Client: What is the target, and where does the binder sit on it?

Consultant: It is a NUDIX domain-containing protein from Bradyrhizobium, possibly just one domain of it. The site is an exposed strand with its neighbouring loops and parts of nearby helices. Every structure, gain, loss and tie discussed here is a computational estimate, not a measurement.

Client: The target sequence is: MDLKRREATAAILFAQDGRLLLQQRDNIPGILHPGKVGLFGGHREGNEAFLDCIVREIFEEIGCRLPASSFQHLASRLGPDPDVPGGVVHGEIFVARNIPIDRLIVCEGTLLVMRPSAISEIAHKLVPSAHFALECFGYRL

The starting design, a 79-residue minibinder, is: QISLEEILSIIEAILEKALQGRQVKVIDDNGEEVTPPPNPNAKPINPENMNEEEMDLIVRPIARQLRKFFRGFEFRNRQ

The predicted pose of the binder on its target:
Amino acid sequence: MDLKRREATAAILFAQDGRLLLQQRDNIPGILHPGKVGLFGGHREGNEAFLDCIVREIFEEIGCRLPASSFQHLASRLGPDPDVPGGVVHGEIFVARNIPIDRLIVCEGTLLVMRPSAISEIAHKLVPSAHFALECFGYRL
Amino acid sequence: QISLEEILSIIEAILEKALQGRQVKVIDDNGEEVTPPPNPNAKPINPENMNEEEMDLIVRPIARQLRKFFRGFEFRNRQ
């Protein structure tokens, strides 16, 4: 039990051509990390498994309905929340490939598309959780 | 504490994106934005004739952003 603990998922997404898909957050006063770049994902609802959560969240955020088998588990984080000062998170990070870019519908934030080689050029814009996840995947930031 | 202007700003930002269609930015190898060609599959939502799926595409992001906004204020508790 931890009243402050967030239970969250995020996914590193790759297009069919191998390009990385990230979310630039809306620049809205009062939200965390306005205008910064993060991963698609969200919070667990009810008693859903974290894998079911990422499947649901990806559909909600980019309009792409992927089977659970599309997601490979990458890393877990249980401890200090890198995005919320003073917070604690139980986060599960996944990877999914072969995302069909041309049919995506992104209304929350802006879709960023880039080759992985460009990640270091935008590392200063990454929210801490995205920075953590991309380093876990093996990128040098 | 909580401002109606901030709440309205959240709603307006999401509505504007939904009504204008999807927003995509391509980042080149130098980290610079490149304008992508138009995507014919990225159609704006017509506010006078929305189906249930289109309505959900507007309502869900608004609800999600408002929940994030209020969650950021929950620590203002009290006591």

Taking that as the working design, does p.Arg71Ala retain, exceed or fall short of its predicted binding?

Consultant: It is predicted to retain it. The binder's loop residue Arg71 rests against target His43, whereas alanine finds no lasting partner. That contact seems dispensable, and the working design stays as it is.

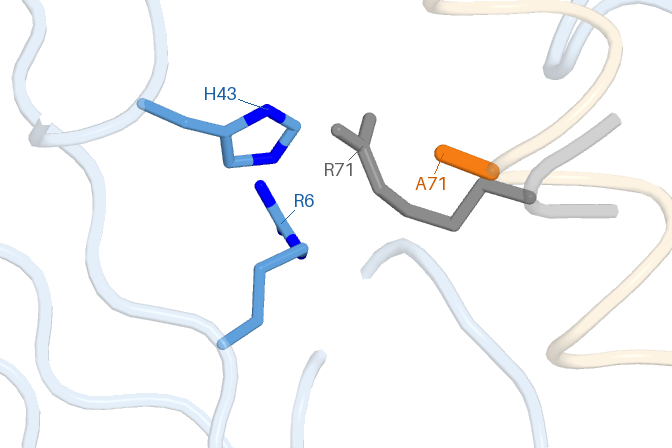
The p.Arg71Ala substitution near target Arg6 and His43, with the old side chain gray, the new one orange and target residues blue. Each close-up shows one of several predicted models, with close polar atoms joined by dashes; the text counts only contacts that most of the models share.

Client: Might p.Arg64His be expected to bind the target more poorly?

Consultant: No; predicted binding is similar. Arg64, on the binder's second helix, forms salt bridges with target Glu57, Glu60, Glu61 and Glu108. Histidine instead packs against target Cys107 and hydrogen-bonds to Glu108. The pose shifts, with some contacts lost and others gained, including a salt bridge from binder Arg71 to target Glu45. These may offset one another. Arginine stays.

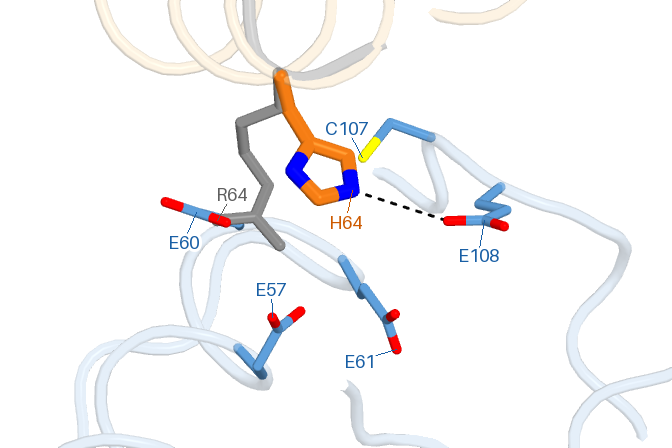
The p.Arg64His substitution, with the old binder laid onto the new pose, beside target Glu57, Glu60, Glu61, Cys107 and Glu108.

Client: True or false: p.Asn30Asp is predicted to favor binding.

Consultant: False; predicted binding is unaffected. Either residue in this binder loop only grazes target Glu121, perhaps too lightly for the added negative charge to matter. Binder Asn39 loses its hydrogen bond to the backbone of target Asp102, at no evident cost. The substitution is not kept.

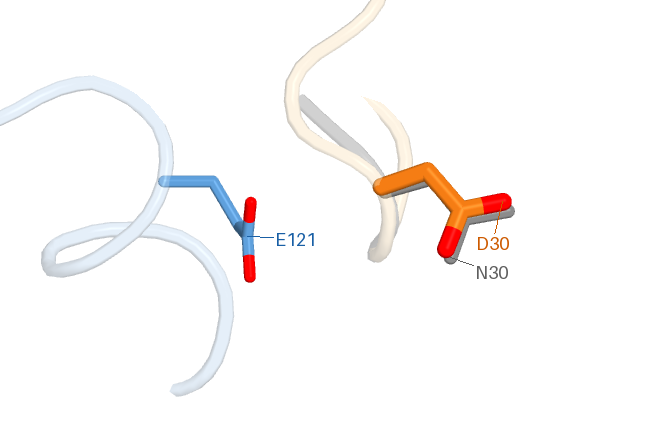
The p.Asn30Asp substitution beside target Glu121.

Client: Rank p.Asp28Ile against the working design: which is predicted to bind more strongly?

Consultant: The working design, by prediction, so it stands. Binder Asp28, in the loop after the first strand, has only a glancing contact with target Ala118, and the variant cannot be placed reliably. The contacts do not explain the loss, though a bulky, branched side chain may suit this loop poorly.

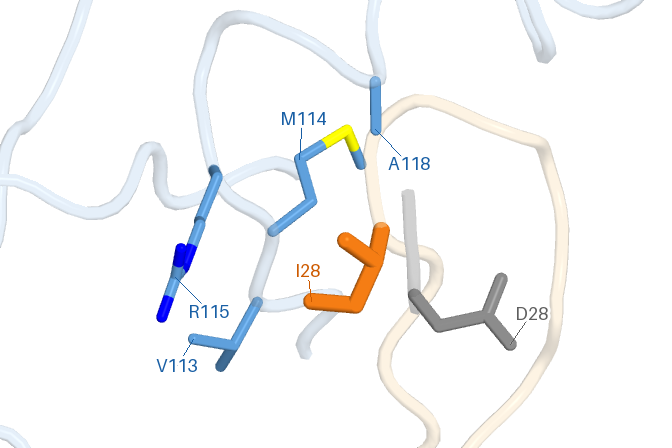
The p.Asp28Ile variant laid onto the earlier pose, near target Val113, Met114, Arg115 and Ala118.

Client: Suppose p.Asp28Ala were introduced instead. What would happen to predicted binding?

Consultant: Probably little change at all, although this pose is also uncertain. Alanine removes the same charge as isoleucine does, so the previous loss may owe more to size or shape than to charge. That inference is tentative, and Asp28 remains.

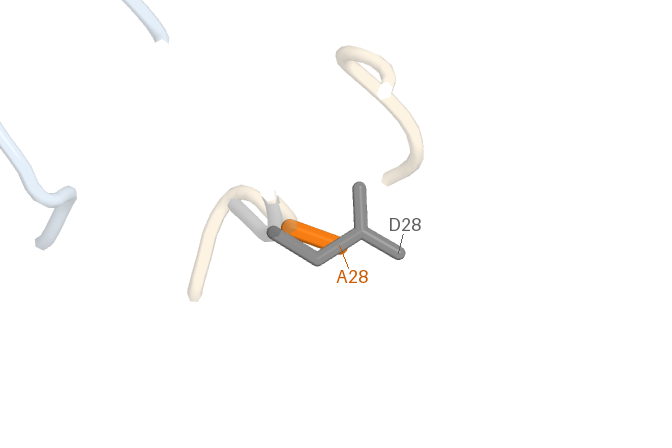
The p.Asp28Ala substitution, with no target residue close enough to be drawn.

Client: Determine whether p.Lys25Ile retains, exceeds or falls short of the working design's modelled binding.

Consultant: It is predicted to exceed it by far. Position 25 lies on the binder's first strand, whose backbone pairs with target Leu111 and Val113. Lysine packs against target Thr110 and Leu112 and hydrogen-bonds to target Gln24. Isoleucine gives up that side-chain bond but keeps the pairing and packing. Being branched and nonpolar, it plausibly steadies the strand and suits the leucine beside it. The pose also shifts, bringing binder Arg60 against target Ile105, and binder Arg64 and Gln65 to target Cys107. This becomes the working design.

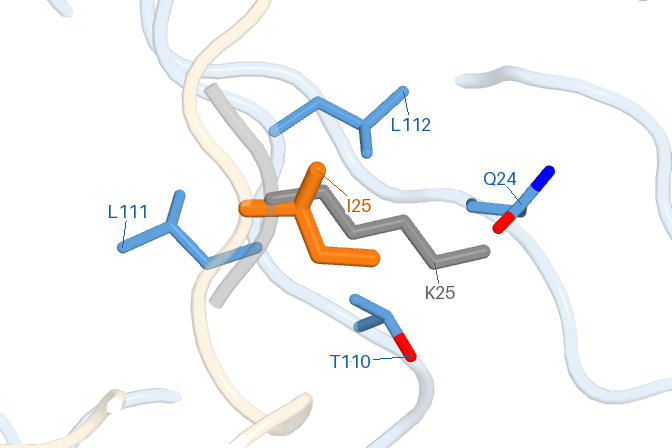
The p.Lys25Ile substitution beside target Gln24, Thr110, Leu111 and Leu112.

Client: Might p.Leu57Phe, p.Ile62Val and p.Arg64His together be expected to bind more poorly?

Consultant: Yes, far poorer binding is expected, and no dependable pose emerges. All lie on the binder's second helix. In the working design, Leu57 packs against target Ile105, Ile62 has no regular partner, and Arg64 engages the target's glutamates. Histidine was tolerated earlier, but before Ile25 arrived, so this step cannot assign blame. None is kept.

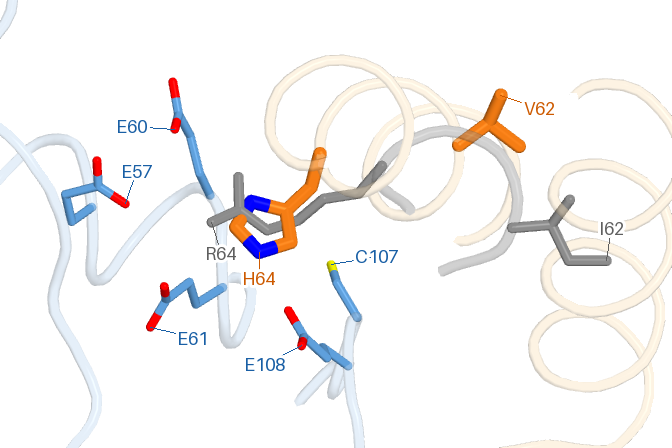
The p.Arg64His and p.Ile62Val substitutions, with target Glu57, Glu60, Glu61, Cys107 and Glu108.

Client: True or false: combining p.Val26Leu, p.Asn30Gly and p.Pro61Leu is expected to favor binding.

Consultant: False; it is predicted to disfavor binding strongly, leaving the pose unresolved. Binder Val26, on the strand, only brushes target Arg19 and Val113, as binder Asn30 does target Glu121. Binder Pro61 sits against target Cys107, where a larger leucine might crowd the loop, but nothing separates the effects. The set is dropped.

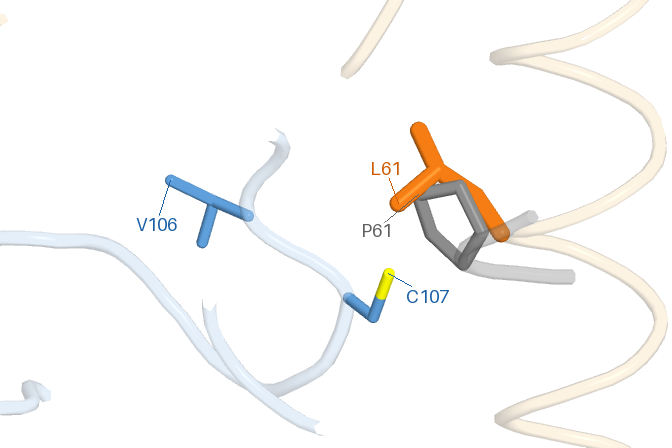
The p.Pro61Leu substitution, laid onto the earlier pose, beside target Val106 and Cys107.

Client: Rank the variant with p.Arg22Lys, p.Pro61Glu and p.Arg64Pro against the working design.

Consultant: The working design is predicted to bind far more strongly and is retained; the variant has no trustworthy pose. Binder Arg22, in a loop, scarcely meets target Thr110. On the binder's second helix, a glutamate at 61 would put negative charge near an acidic part of the target, while Pro64 cannot form arginine's salt bridges and could distort the backbone. Any of the substitutions may contribute.

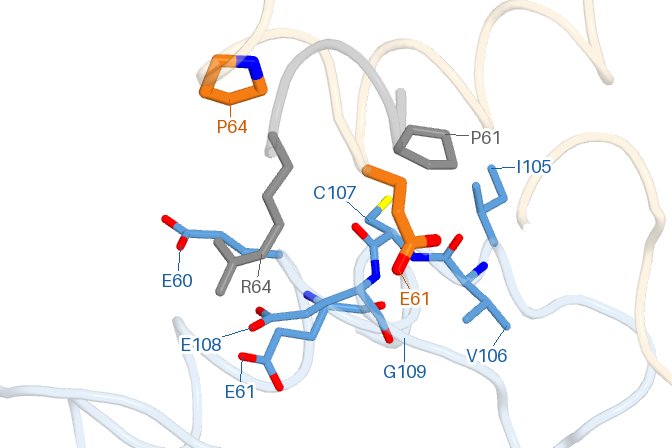
The p.Arg64Pro and p.Pro61Glu substitutions, laid onto the earlier pose, near target Glu60, Glu61 and the stretch from Ile105 to Gly109.

Client: Suppose p.Leu57Phe were introduced alone. What would happen?

Consultant: Binding is predicted to weaken greatly, again with no reliable pose. The binder's leucine fits against target Ile105, and a rigid aromatic ring may be too large for that space. This substitution could by itself account for the loss in the earlier combination containing it, though that does not clear its companions. Leucine stays.

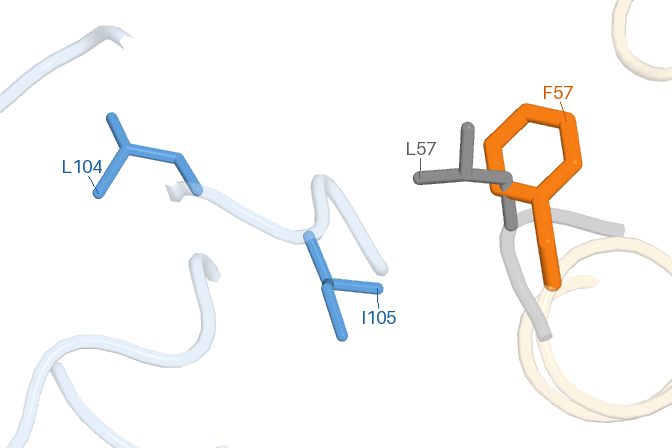
The p.Leu57Phe variant laid onto the earlier pose, beside target Leu104 and Ile105.

Client: With p.Leu8Glu, p.Ile27Leu and p.Arg67Lys together, is the computed binding retained, exceeded or reduced?

Consultant: Exceeded, according to the prediction. Binder positions 8 and 67, on the first and second helices, make no consistent target contact before or after. On the strand, Leu27 does what isoleucine did, pairing its backbone with target Val113 and packing against Met114. Binder Gln65 gains a hydrogen bond to target Glu108, but the contacts do not reveal which substitution helps. All three enter the working design.

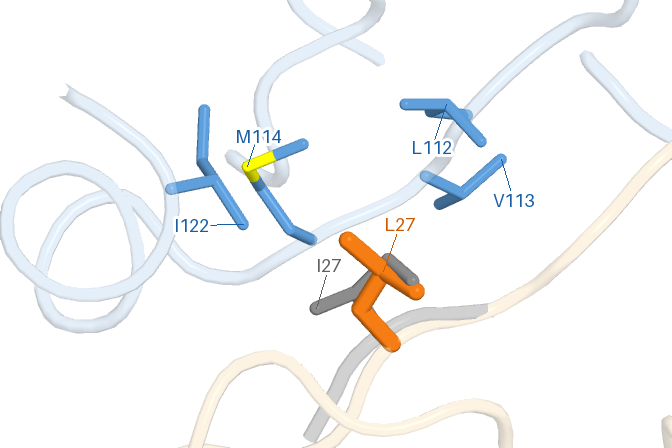
The p.Ile27Leu substitution beside target Leu112, Val113, Met114 and Ile122.

Client: Might p.Asn41Thr be expected to bind more poorly?

Consultant: Yes, much poorer binding is expected. Asn41, in the binder's long loop, hydrogen-bonds to the backbone of target Ile101 and Leu104. Threonine merely skims target Ile101, Asp102 and Arg103. Its shorter side chain and single hydroxyl probably cannot span those backbone groups as an amide can. Asparagine stays.

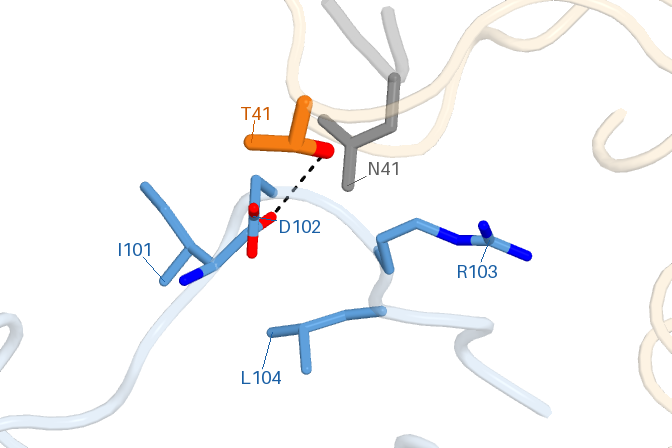
The p.Asn41Thr substitution beside target Ile101, Asp102, Arg103 and Leu104.

Client: True or false: p.Leu57Ile is predicted to favor binding.

Consultant: False; binding is expected to be about the same. The binder's isoleucine touches target Ile105 more lightly than leucine does. Taken with phenylalanine, this suggests that the position tolerates looser packing more readily than extra bulk. The working design keeps leucine.

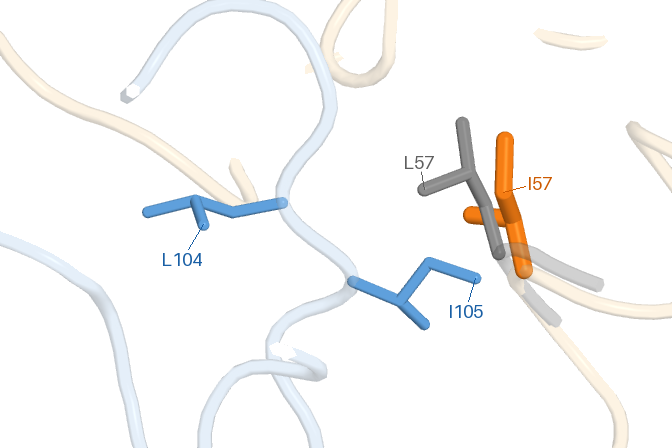
The p.Leu57Ile substitution beside target Leu104 and Ile105.

Client: Which is predicted to bind more strongly, p.Gln23Phe or the working design?

Consultant: The working design is modelled as far stronger, and it stands. Binder Gln23, just before the strand, makes a backbone hydrogen bond with target Leu111. In the variant's shifted pose, phenylalanine packs against target Ile105 and its backbone bonds to Val106 instead. Binder Lys17 loses its bond to target Thr110, and binder Asn41 its bond to target Leu104. The new packing seems a poor exchange for the original alignment.

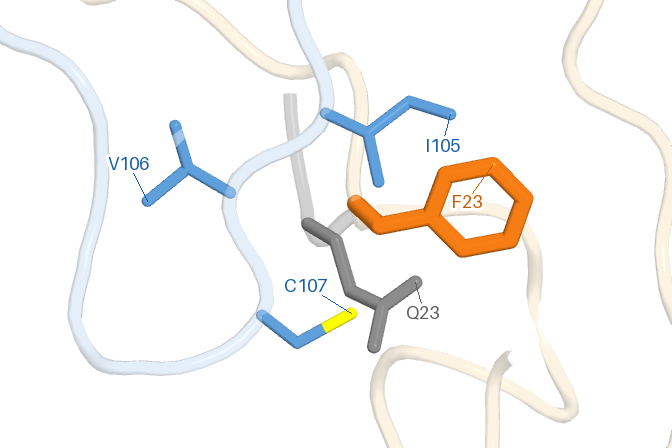
The p.Gln23Phe substitution, with the old binder laid onto the new pose, beside target Ile105, Val106 and Cys107.

Client: Suppose p.Arg22Asn were introduced. How would binding be expected to respond?

Consultant: It is predicted to weaken sharply. Binder Arg22 hardly reaches target Thr110, whereas asparagine hydrogen-bonds to the backbone of target Ile101 and Leu104, the same partners binder Asn41 uses. Asn41 loses its bond to Leu104, and binder Lys17 loses both its salt bridge with target Asp26 and its bond to target Thr110. The new contacts apparently displace more useful ones, so arginine remains.

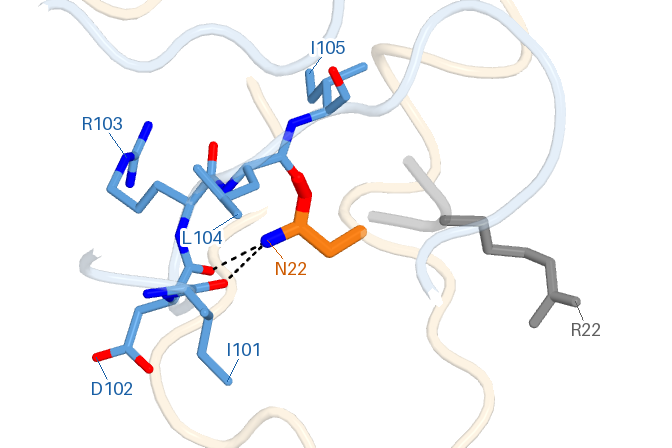
The p.Arg22Asn substitution, with the old binder laid onto the new pose, near target Ile101 through Ile105.

Client: Does p.Asn39Ser retain, exceed or fall short of the working design's predicted binding?

Consultant: It is predicted to exceed it by a wide margin. Asn39, in the binder's long loop, now only grazes target Ile101 and Asp102. Serine packs against Asp102, and binder Pro61 gains contact with target Ile105. The smaller side chain may let the surfaces settle closer, though these modest changes do not fully explain so large a gain. It is carried forward.

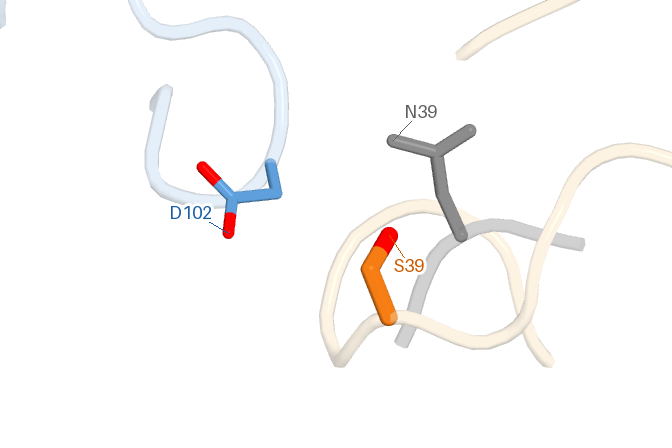
The p.Asn39Ser substitution, with the old binder laid onto the new pose, beside target Asp102.

Client: Which design is best overall?

Consultant: The one combining p.Leu8Glu, p.Lys25Ile, p.Ile27Leu, p.Asn39Ser and p.Arg67Lys. It is predicted to bind far better than the starting design, with a confidently modelled interface.

Its sequence is: QISLEEIESIIEAILEKALQGRQVIVLDDNGEEVTPPPSPNAKPINPENMNEEEMDLIVRPIARQLKKFFRGFEFRNRQ

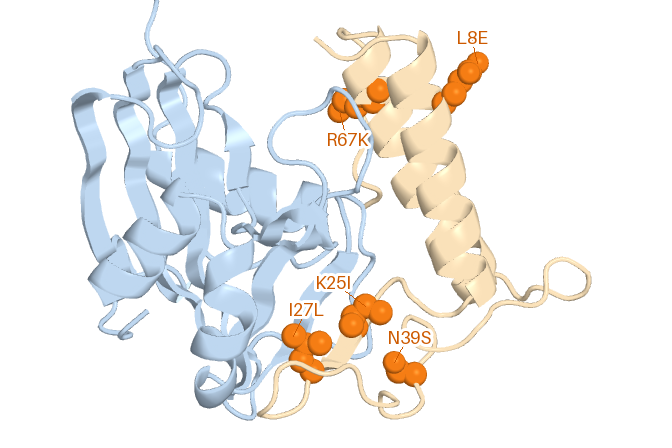
The whole final complex, with the target pale blue, the binder pale orange and side chains that differ from the start as orange spheres.

Client: What does this target want from a binder?

Consultant: The predictions favor backbone pairing of binder residues 23, 25 and 27 with target Leu111 and Val113, with isoleucine at 25 against target Thr110 and Leu112, and an aliphatic residue at 27 against target Met114. Along the target loop from Ile101 to Glu108, they favor a small serine at binder position 39, an asparagine at 41 to bond to the backbone, and leucine or isoleucine at 57 beside target Ile105.

The best model also keeps binder Pro61 against that loop and pairs binder Lys17, Arg64 and Lys68 with target Asp26, Glu60 and Glu108, respectively. None of these is shown to be essential, and histidine can replace Arg64 in the starting design.

In the binder, the predictions argue against phenylalanine at 23 or 57, isoleucine at 28, threonine at 41 and asparagine at 22. Above all, they disfavor new contacts that come at the cost of the strand pairing or the bonds made by binder Lys17 and Asn41.